Nanobody substitutions against Vibrio scophthalmi RfaH

A tyrosine stands out at this site on the transcriptional activator RfaH from Vibrio scophthalmi. It sits on a strand just after a loop carrying phenylalanine and proline, and offers both an aromatic face and a hydroxyl. The binder is a nanobody, and each variant is compared with the current lead, the best design up to that point. All structures and outcomes here come from modelling, and none has been checked by experiment.

Target sequence: MDEIYSASSDCKRWFLVRCKSKQEQRASLNFSNQMITSYYPTIGVLKTSRGKTTLKQEALFPGYLFVHLDISSNYASKVNNTFGVYGFVNFAGKPQMVIA

Starting nanobody: QVQLQESGGGLVQAGGSLRLSCAASAANFDRLATGWYRQAPGKERAAAAAAFGDGFTFAADSVKGRFTISRDNAKNTVYLQMNSLKPEDTAVYYCAALDVSRTGLIYWGQGTQVTVSS

Numbering runs sequentially along each chain and follows no antibody scheme. Substitutions are always in the binder.

Variant 1. R31Q replaces a CDR1 arginine with neutral glutamine. The starting design has no reliably modelled position on the target, so Arg31 has no assignable partners. The predicted effect is negative. The variant is no better placed, leaving no contacts to explain the decline.

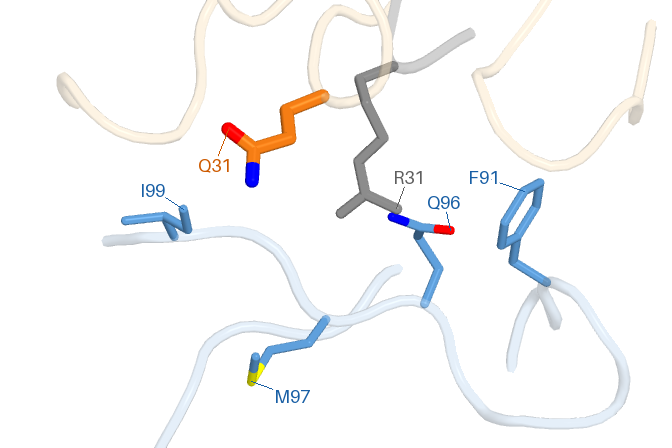
R31Q near target Phe91, Gln96, Met97 and Ile99, with the old side chain gray, the new one orange and target residues blue. In every panel, a dashed line is a polar contact in that particular model; only those that persist from model to model count as bonds in the text.

Variant 2. L98S swaps a CDR3 leucine, also without defined contacts, for a small polar residue. This is predicted to be harmful. The binding mode stays uncertain, so the loss of hydrophobic surface is only a possible cause.

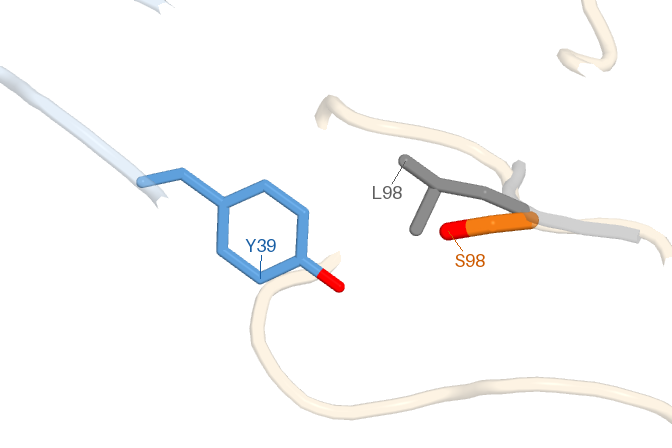
L98S near target Tyr39, with the old binder laid onto the new pose.

Variant 3. A33D puts a negative charge in CDR1, at an alanine with no established partner. The substitution is computed to be unfavorable. Asp33 cannot be placed reliably either, and the reason remains open.

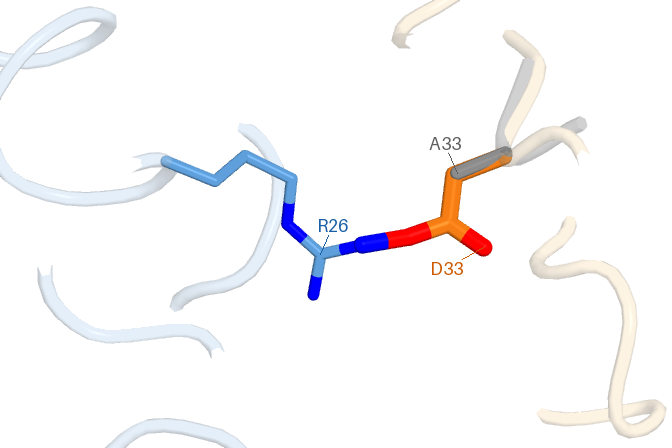
A33D near target Arg26, with the old binder laid onto the new pose.

Variant 4. V100R exchanges a compact CDR3 valine, whose contacts are unknown, for a long, positively charged side chain. Its predicted effect is negative. With the complex still unresolved, the effects of size and charge cannot be separated.

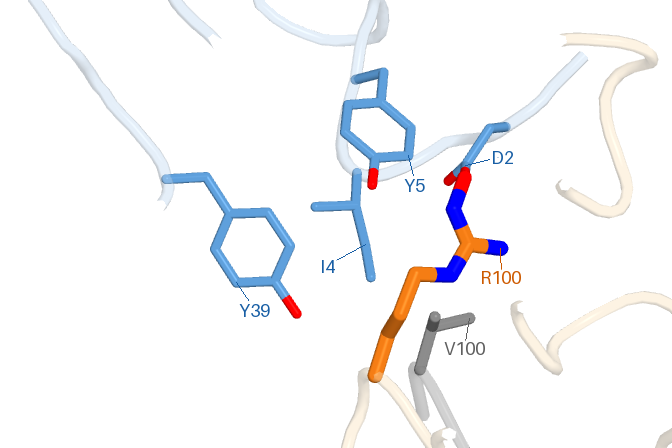
V100R near target Asp2, Ile4, Tyr5 and Tyr39, with the old binder laid onto the new pose.

Variant 5. I106A shortens a CDR3 isoleucine that has no defined contacts in the current lead. The change is predicted to be harmful. Removing nonpolar bulk may be the cost, but there is no dependable interface to show it.

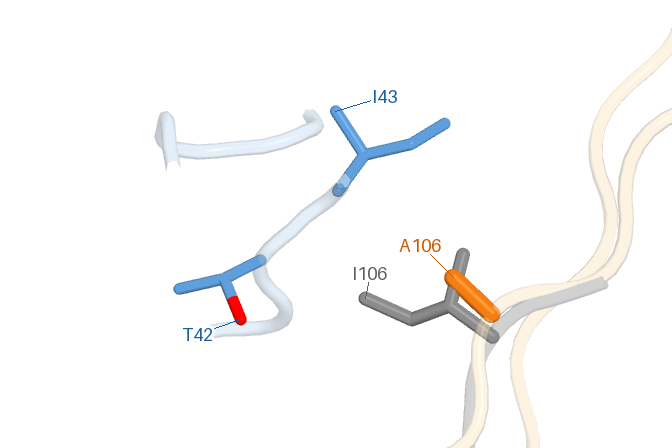
I106A near target Thr42 and Ile43, with the old binder laid onto the new pose.

Variant 6. T34V replaces the hydroxyl of a CDR1 threonine, again without known partners, with a methyl group. It is predicted to be harmless, with no real gain. The nanobody still lacks a settled position, and the starting design remains the current lead.

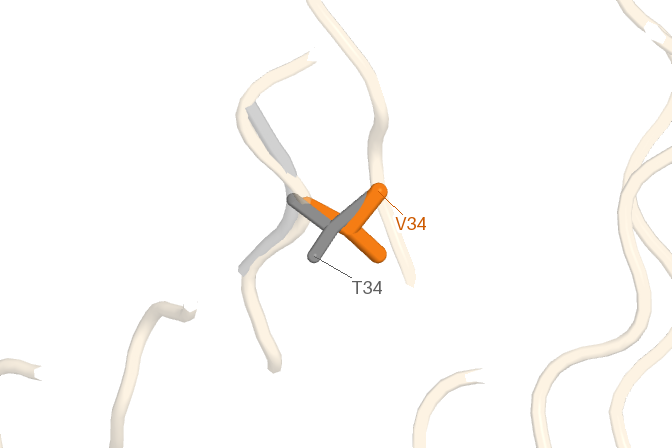
T34V, with the old binder laid onto the new pose and no target residue close enough to draw.

Variant 7. F52Y adds a hydroxyl to a CDR2 phenylalanine that has no assignable contacts. The predicted effect is strongly positive, and a well-defined complex appears. Tyr52 packs against target Phe61, Pro62 and Tyr64 and hydrogen-bonds to the backbone of Phe61 and Pro62. Phenylalanine already supplies a ring, so the hydroxyl probably makes the difference by fixing that ring against the target loop. F52Y is carried forward.

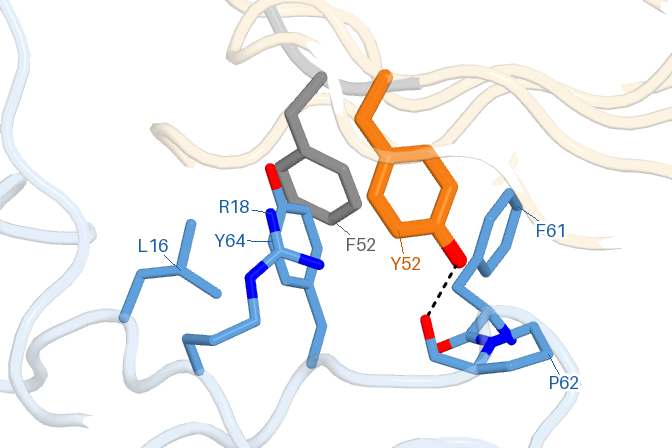
F52Y with target Leu16, Arg18, Phe61, Pro62 and Tyr64.

Variant 8. L98P alters the CDR3 leucine that now rests against target Phe61 and Phe66. It is computed to be highly unfavorable. The complex becomes uncertain again. Proline may distort the backbone, but serine also fared poorly here, so the shared cause is probably the loss of a hydrophobic side chain long enough to reach both rings.

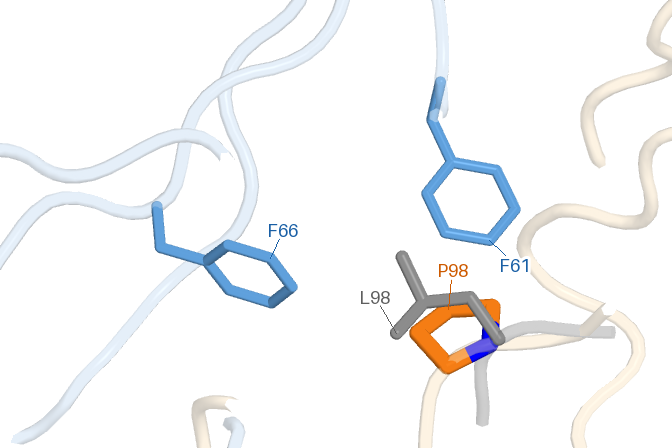
L98P with target Phe61 and Phe66.

Variant 9. F56H puts a smaller, more polar ring in CDR2, where Phe56 lies against target Arg18 and Pro62. The predicted effect is strongly negative. His56 keeps Arg18 but leaves Pro62, and hydrogen bonds disappear between binder Arg31 and target Gln96 and between binder Tyr52 and the target Phe61 backbone. The larger nonpolar ring seems to help seat the surrounding interface.

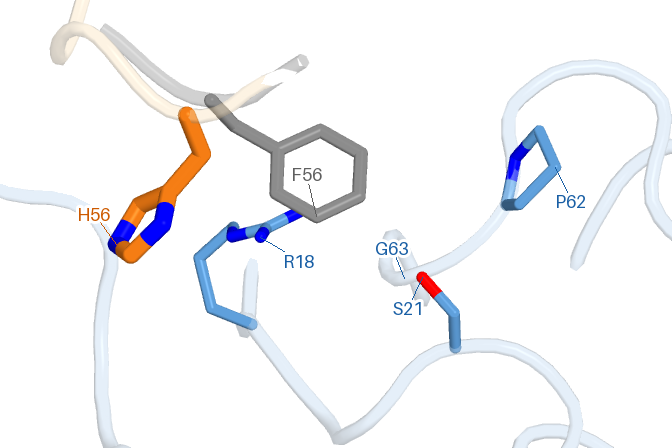
F56H with target Arg18, Ser21, Pro62 and Gly63.

Variant 10. T103L changes a CDR3 threonine that only grazes target Val98 and Ile99. This substitution is predicted to be helpful. Leu103 nestles among target Trp14, Tyr39, Phe66, Val98 and Ala100, and its backbone hydrogen-bonds to that of Ile99. Elsewhere, binder Val100 gains contact with target Gln96, while binder Ala33 loses target Phe61. Leucine likely fills a hydrophobic pocket that threonine is too short and polar to use. This variant becomes the current lead.

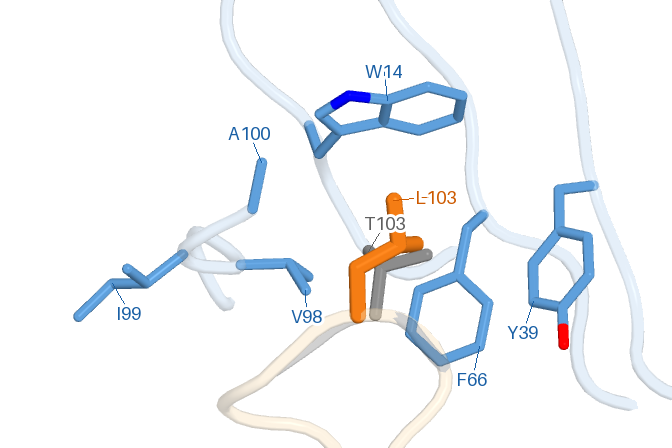
T103L with target Trp14, Tyr39, Phe66, Val98, Ile99 and Ala100.

Variant 11. A33F greatly enlarges the CDR1 alanine that touches target Tyr64. The change is computed to be very unfavorable. Phe33 reaches target Leu16 and Phe61 as well as Tyr64, but binder Asp54 loses target Val89 and binder Val100 loses Tyr64. The ring probably crowds its neighbors out of place. Together with the aspartate result, this suggests that the position suits a small, uncharged residue.

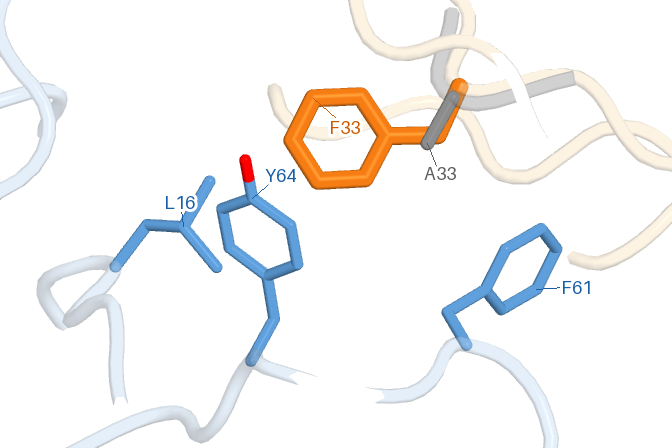
A33F with target Leu16, Phe61 and Tyr64.

Variant 12. D54S removes a CDR2 carboxylate. Asp54 hydrogen-bonds to target Tyr64 and packs against that residue, Val89 and Phe91. The substitution is predicted to be very harmful, and the nanobody can no longer be placed reliably. Serine is shorter and uncharged, so it probably cannot reproduce the bond to Tyr64 or the packing around it.

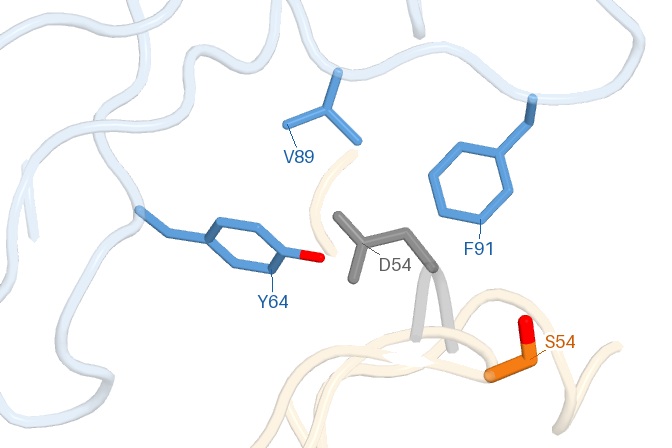
D54S with target Tyr64, Val89 and Phe91, the variant laid onto the earlier design's pose.

Variant 13. Y52M puts a flexible side chain in place of the CDR2 tyrosine, which at this stage packs against target Phe61 and Tyr64 and hydrogen-bonds to the Pro62 backbone. The predicted effect is strongly negative. Met52 keeps both aromatic partners and adds target Leu16, but the hydrogen bond is gone. Binder Ala33 trades target Tyr64 for Phe61, binder Val100 loses Tyr64, and binder Arg31 loses its bond to target Gln96. As with phenylalanine, nonpolar packing alone seems unable to replace the tyrosine's polar anchor.

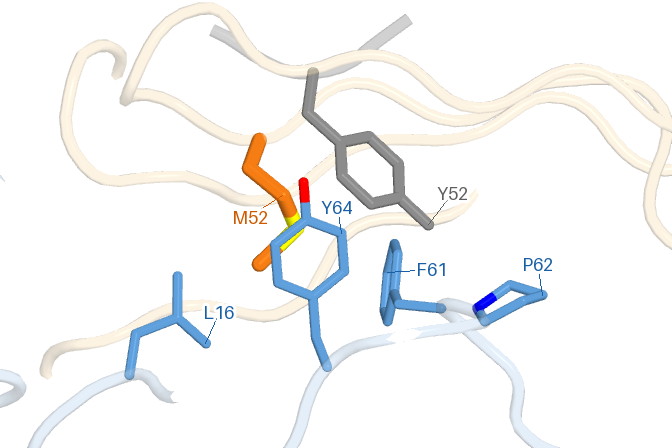
Y52M with target Leu16, Phe61, Pro62 and Tyr64.

Variant 14. G53P replaces a flexible CDR2 glycine that makes only slight contact with target Phe91. It is computed to be favorable. Pro53 sits against target Tyr64 and Phe91, and binder Ala33 regains target Phe61, although binder Val100 loses Phe91 and binder Ile106 loses Phe61. Proline rings pack well on aromatic faces, and this one may also stiffen the loop between binder Tyr52 and Asp54. G53P joins the current lead.

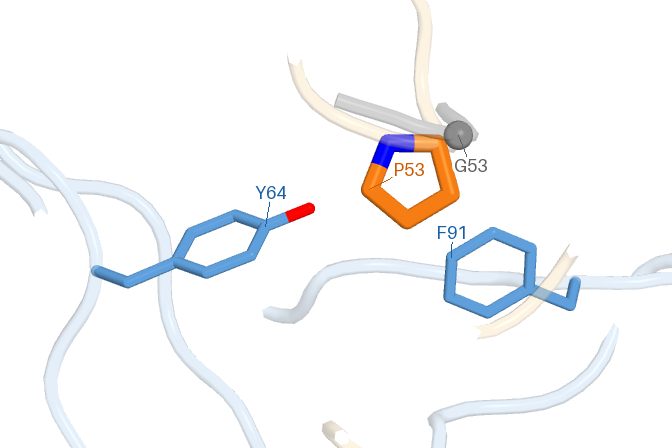
G53P with target Tyr64 and Phe91.

Variant 15. S101Y places a large ring in CDR3, where Ser101 forms a backbone-to-backbone hydrogen bond with target Ile99. The change is predicted to be very harmful. Tyr101 keeps that bond and packs against target Gln96, and binder Val100 regains target Phe91. However, binder Arg31 loses both Phe91 and its bond to Gln96, and binder Asp54 loses its bond to target Tyr64. The ring may displace Arg31 and disturb the nearby polar contacts.

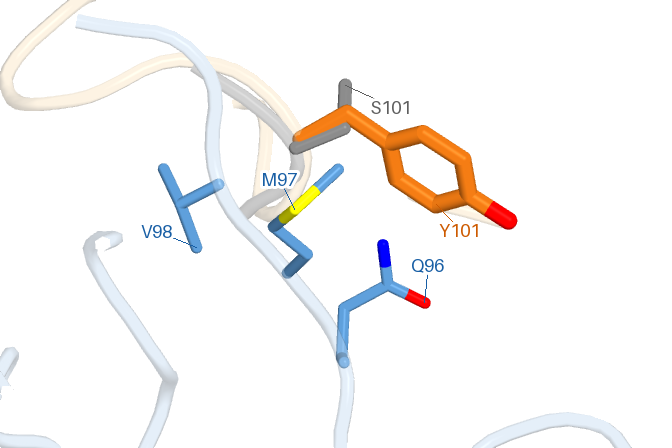
S101Y with target Gln96, Met97 and Val98.

Variant 16. F58Y adds a hydroxyl to the CDR2 phenylalanine that rests on target Pro62. The predicted effect is essentially neutral. Tyr58 keeps Pro62 and also touches target Ser21, but forms no hydrogen bond to the target, which may be why it brings no gain. The current lead keeps Phe58.

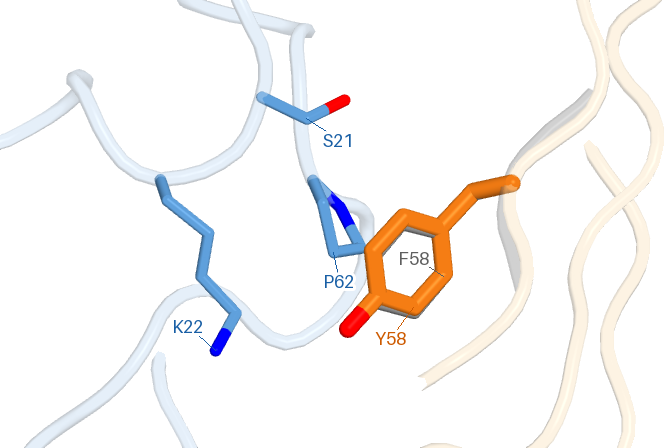
F58Y with target Ser21, Lys22 and Pro62.

Variant 17. S101D introduces a negative charge at the CDR3 serine whose backbone pairs with target Ile99. This is computed to be highly unfavorable. Asp101 preserves the pairing and adds a hydrogen bond to target Gln96, while binder Asp54 stops packing against target Tyr64. The contacts only partly explain so large a decline. Since tyrosine and aspartate both engage Gln96 and both loosen the contact between Asp54 and Tyr64, a side chain larger than serine may shift the whole binder.

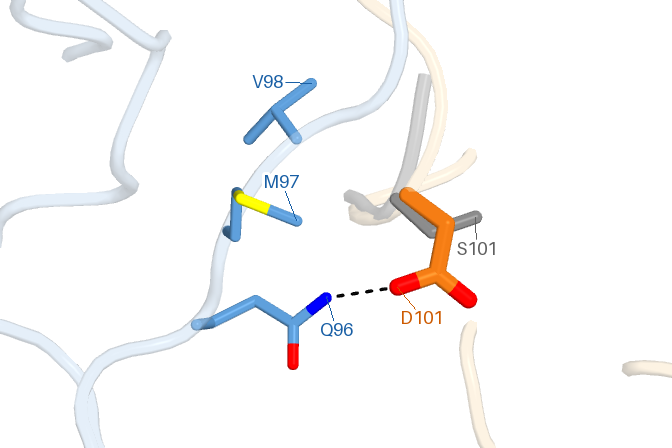
S101D with target Gln96, Met97 and Val98.

The best design overall is variant 14, which combines F52Y + G53P + T103L. It is predicted to be far better than the starting nanobody, and its interface is modelled with confidence.

Final nanobody: QVQLQESGGGLVQAGGSLRLSCAASAANFDRLATGWYRQAPGKERAAAAAAYPDGFTFAADSVKGRFTISRDNAKNTVYLQMNSLKPEDTAVYYCAALDVSRLGLIYWGQGTQVTVSS

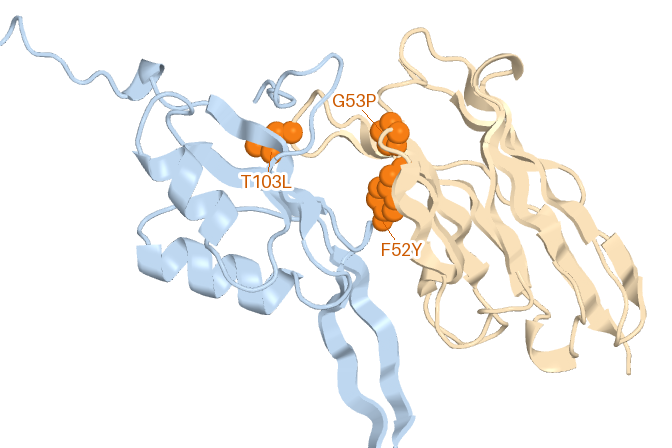
The whole final complex, with the target pale blue, the binder pale orange and the side chains that differ from the start as orange spheres.

The predictions favor a binder whose CDR2 grips the target's Phe61–Pro62 loop and Tyr64. This calls for tyrosine at binder position 52 to bond to the loop backbone, proline at 53 against Tyr64 and Phe91, and aspartate at 54, which bonds to Tyr64 and in the final model forms a salt bridge with target Arg18. Phenylalanine at 56 covers Arg18, and either phenylalanine or tyrosine at 58 suits Pro62.

In CDR3, the predictions favor aliphatic side chains: Leu98 against target Phe61 and Phe66, Leu103 in the pocket by target Trp14, Tyr39 and Phe66, Val100 against target Leu16, Tyr64 and Gln96, and Ile106 against target Pro41 and Leu60. Binder positions 101 and 103 pair through their backbones with target Ile99, and Arg31 in CDR1 links target Phe91 and Gln96. The framework also contributes in the model, though no variant probes it: binder Tyr37 and Trp108 meet target Leu60, Glu44 and Arg45 meet target Leu46 and Ile43 respectively, and Asp61 forms a salt bridge with target Lys22.

The predictions argue against bulk or negative charge at binder positions 33 and 101, against removing the polar anchors at 52 and 54, and against a more polar ring at 56 or trimming the CDR3 hydrophobic residues. An added contact is not enough when it appears to unsettle the interactions around target Tyr64.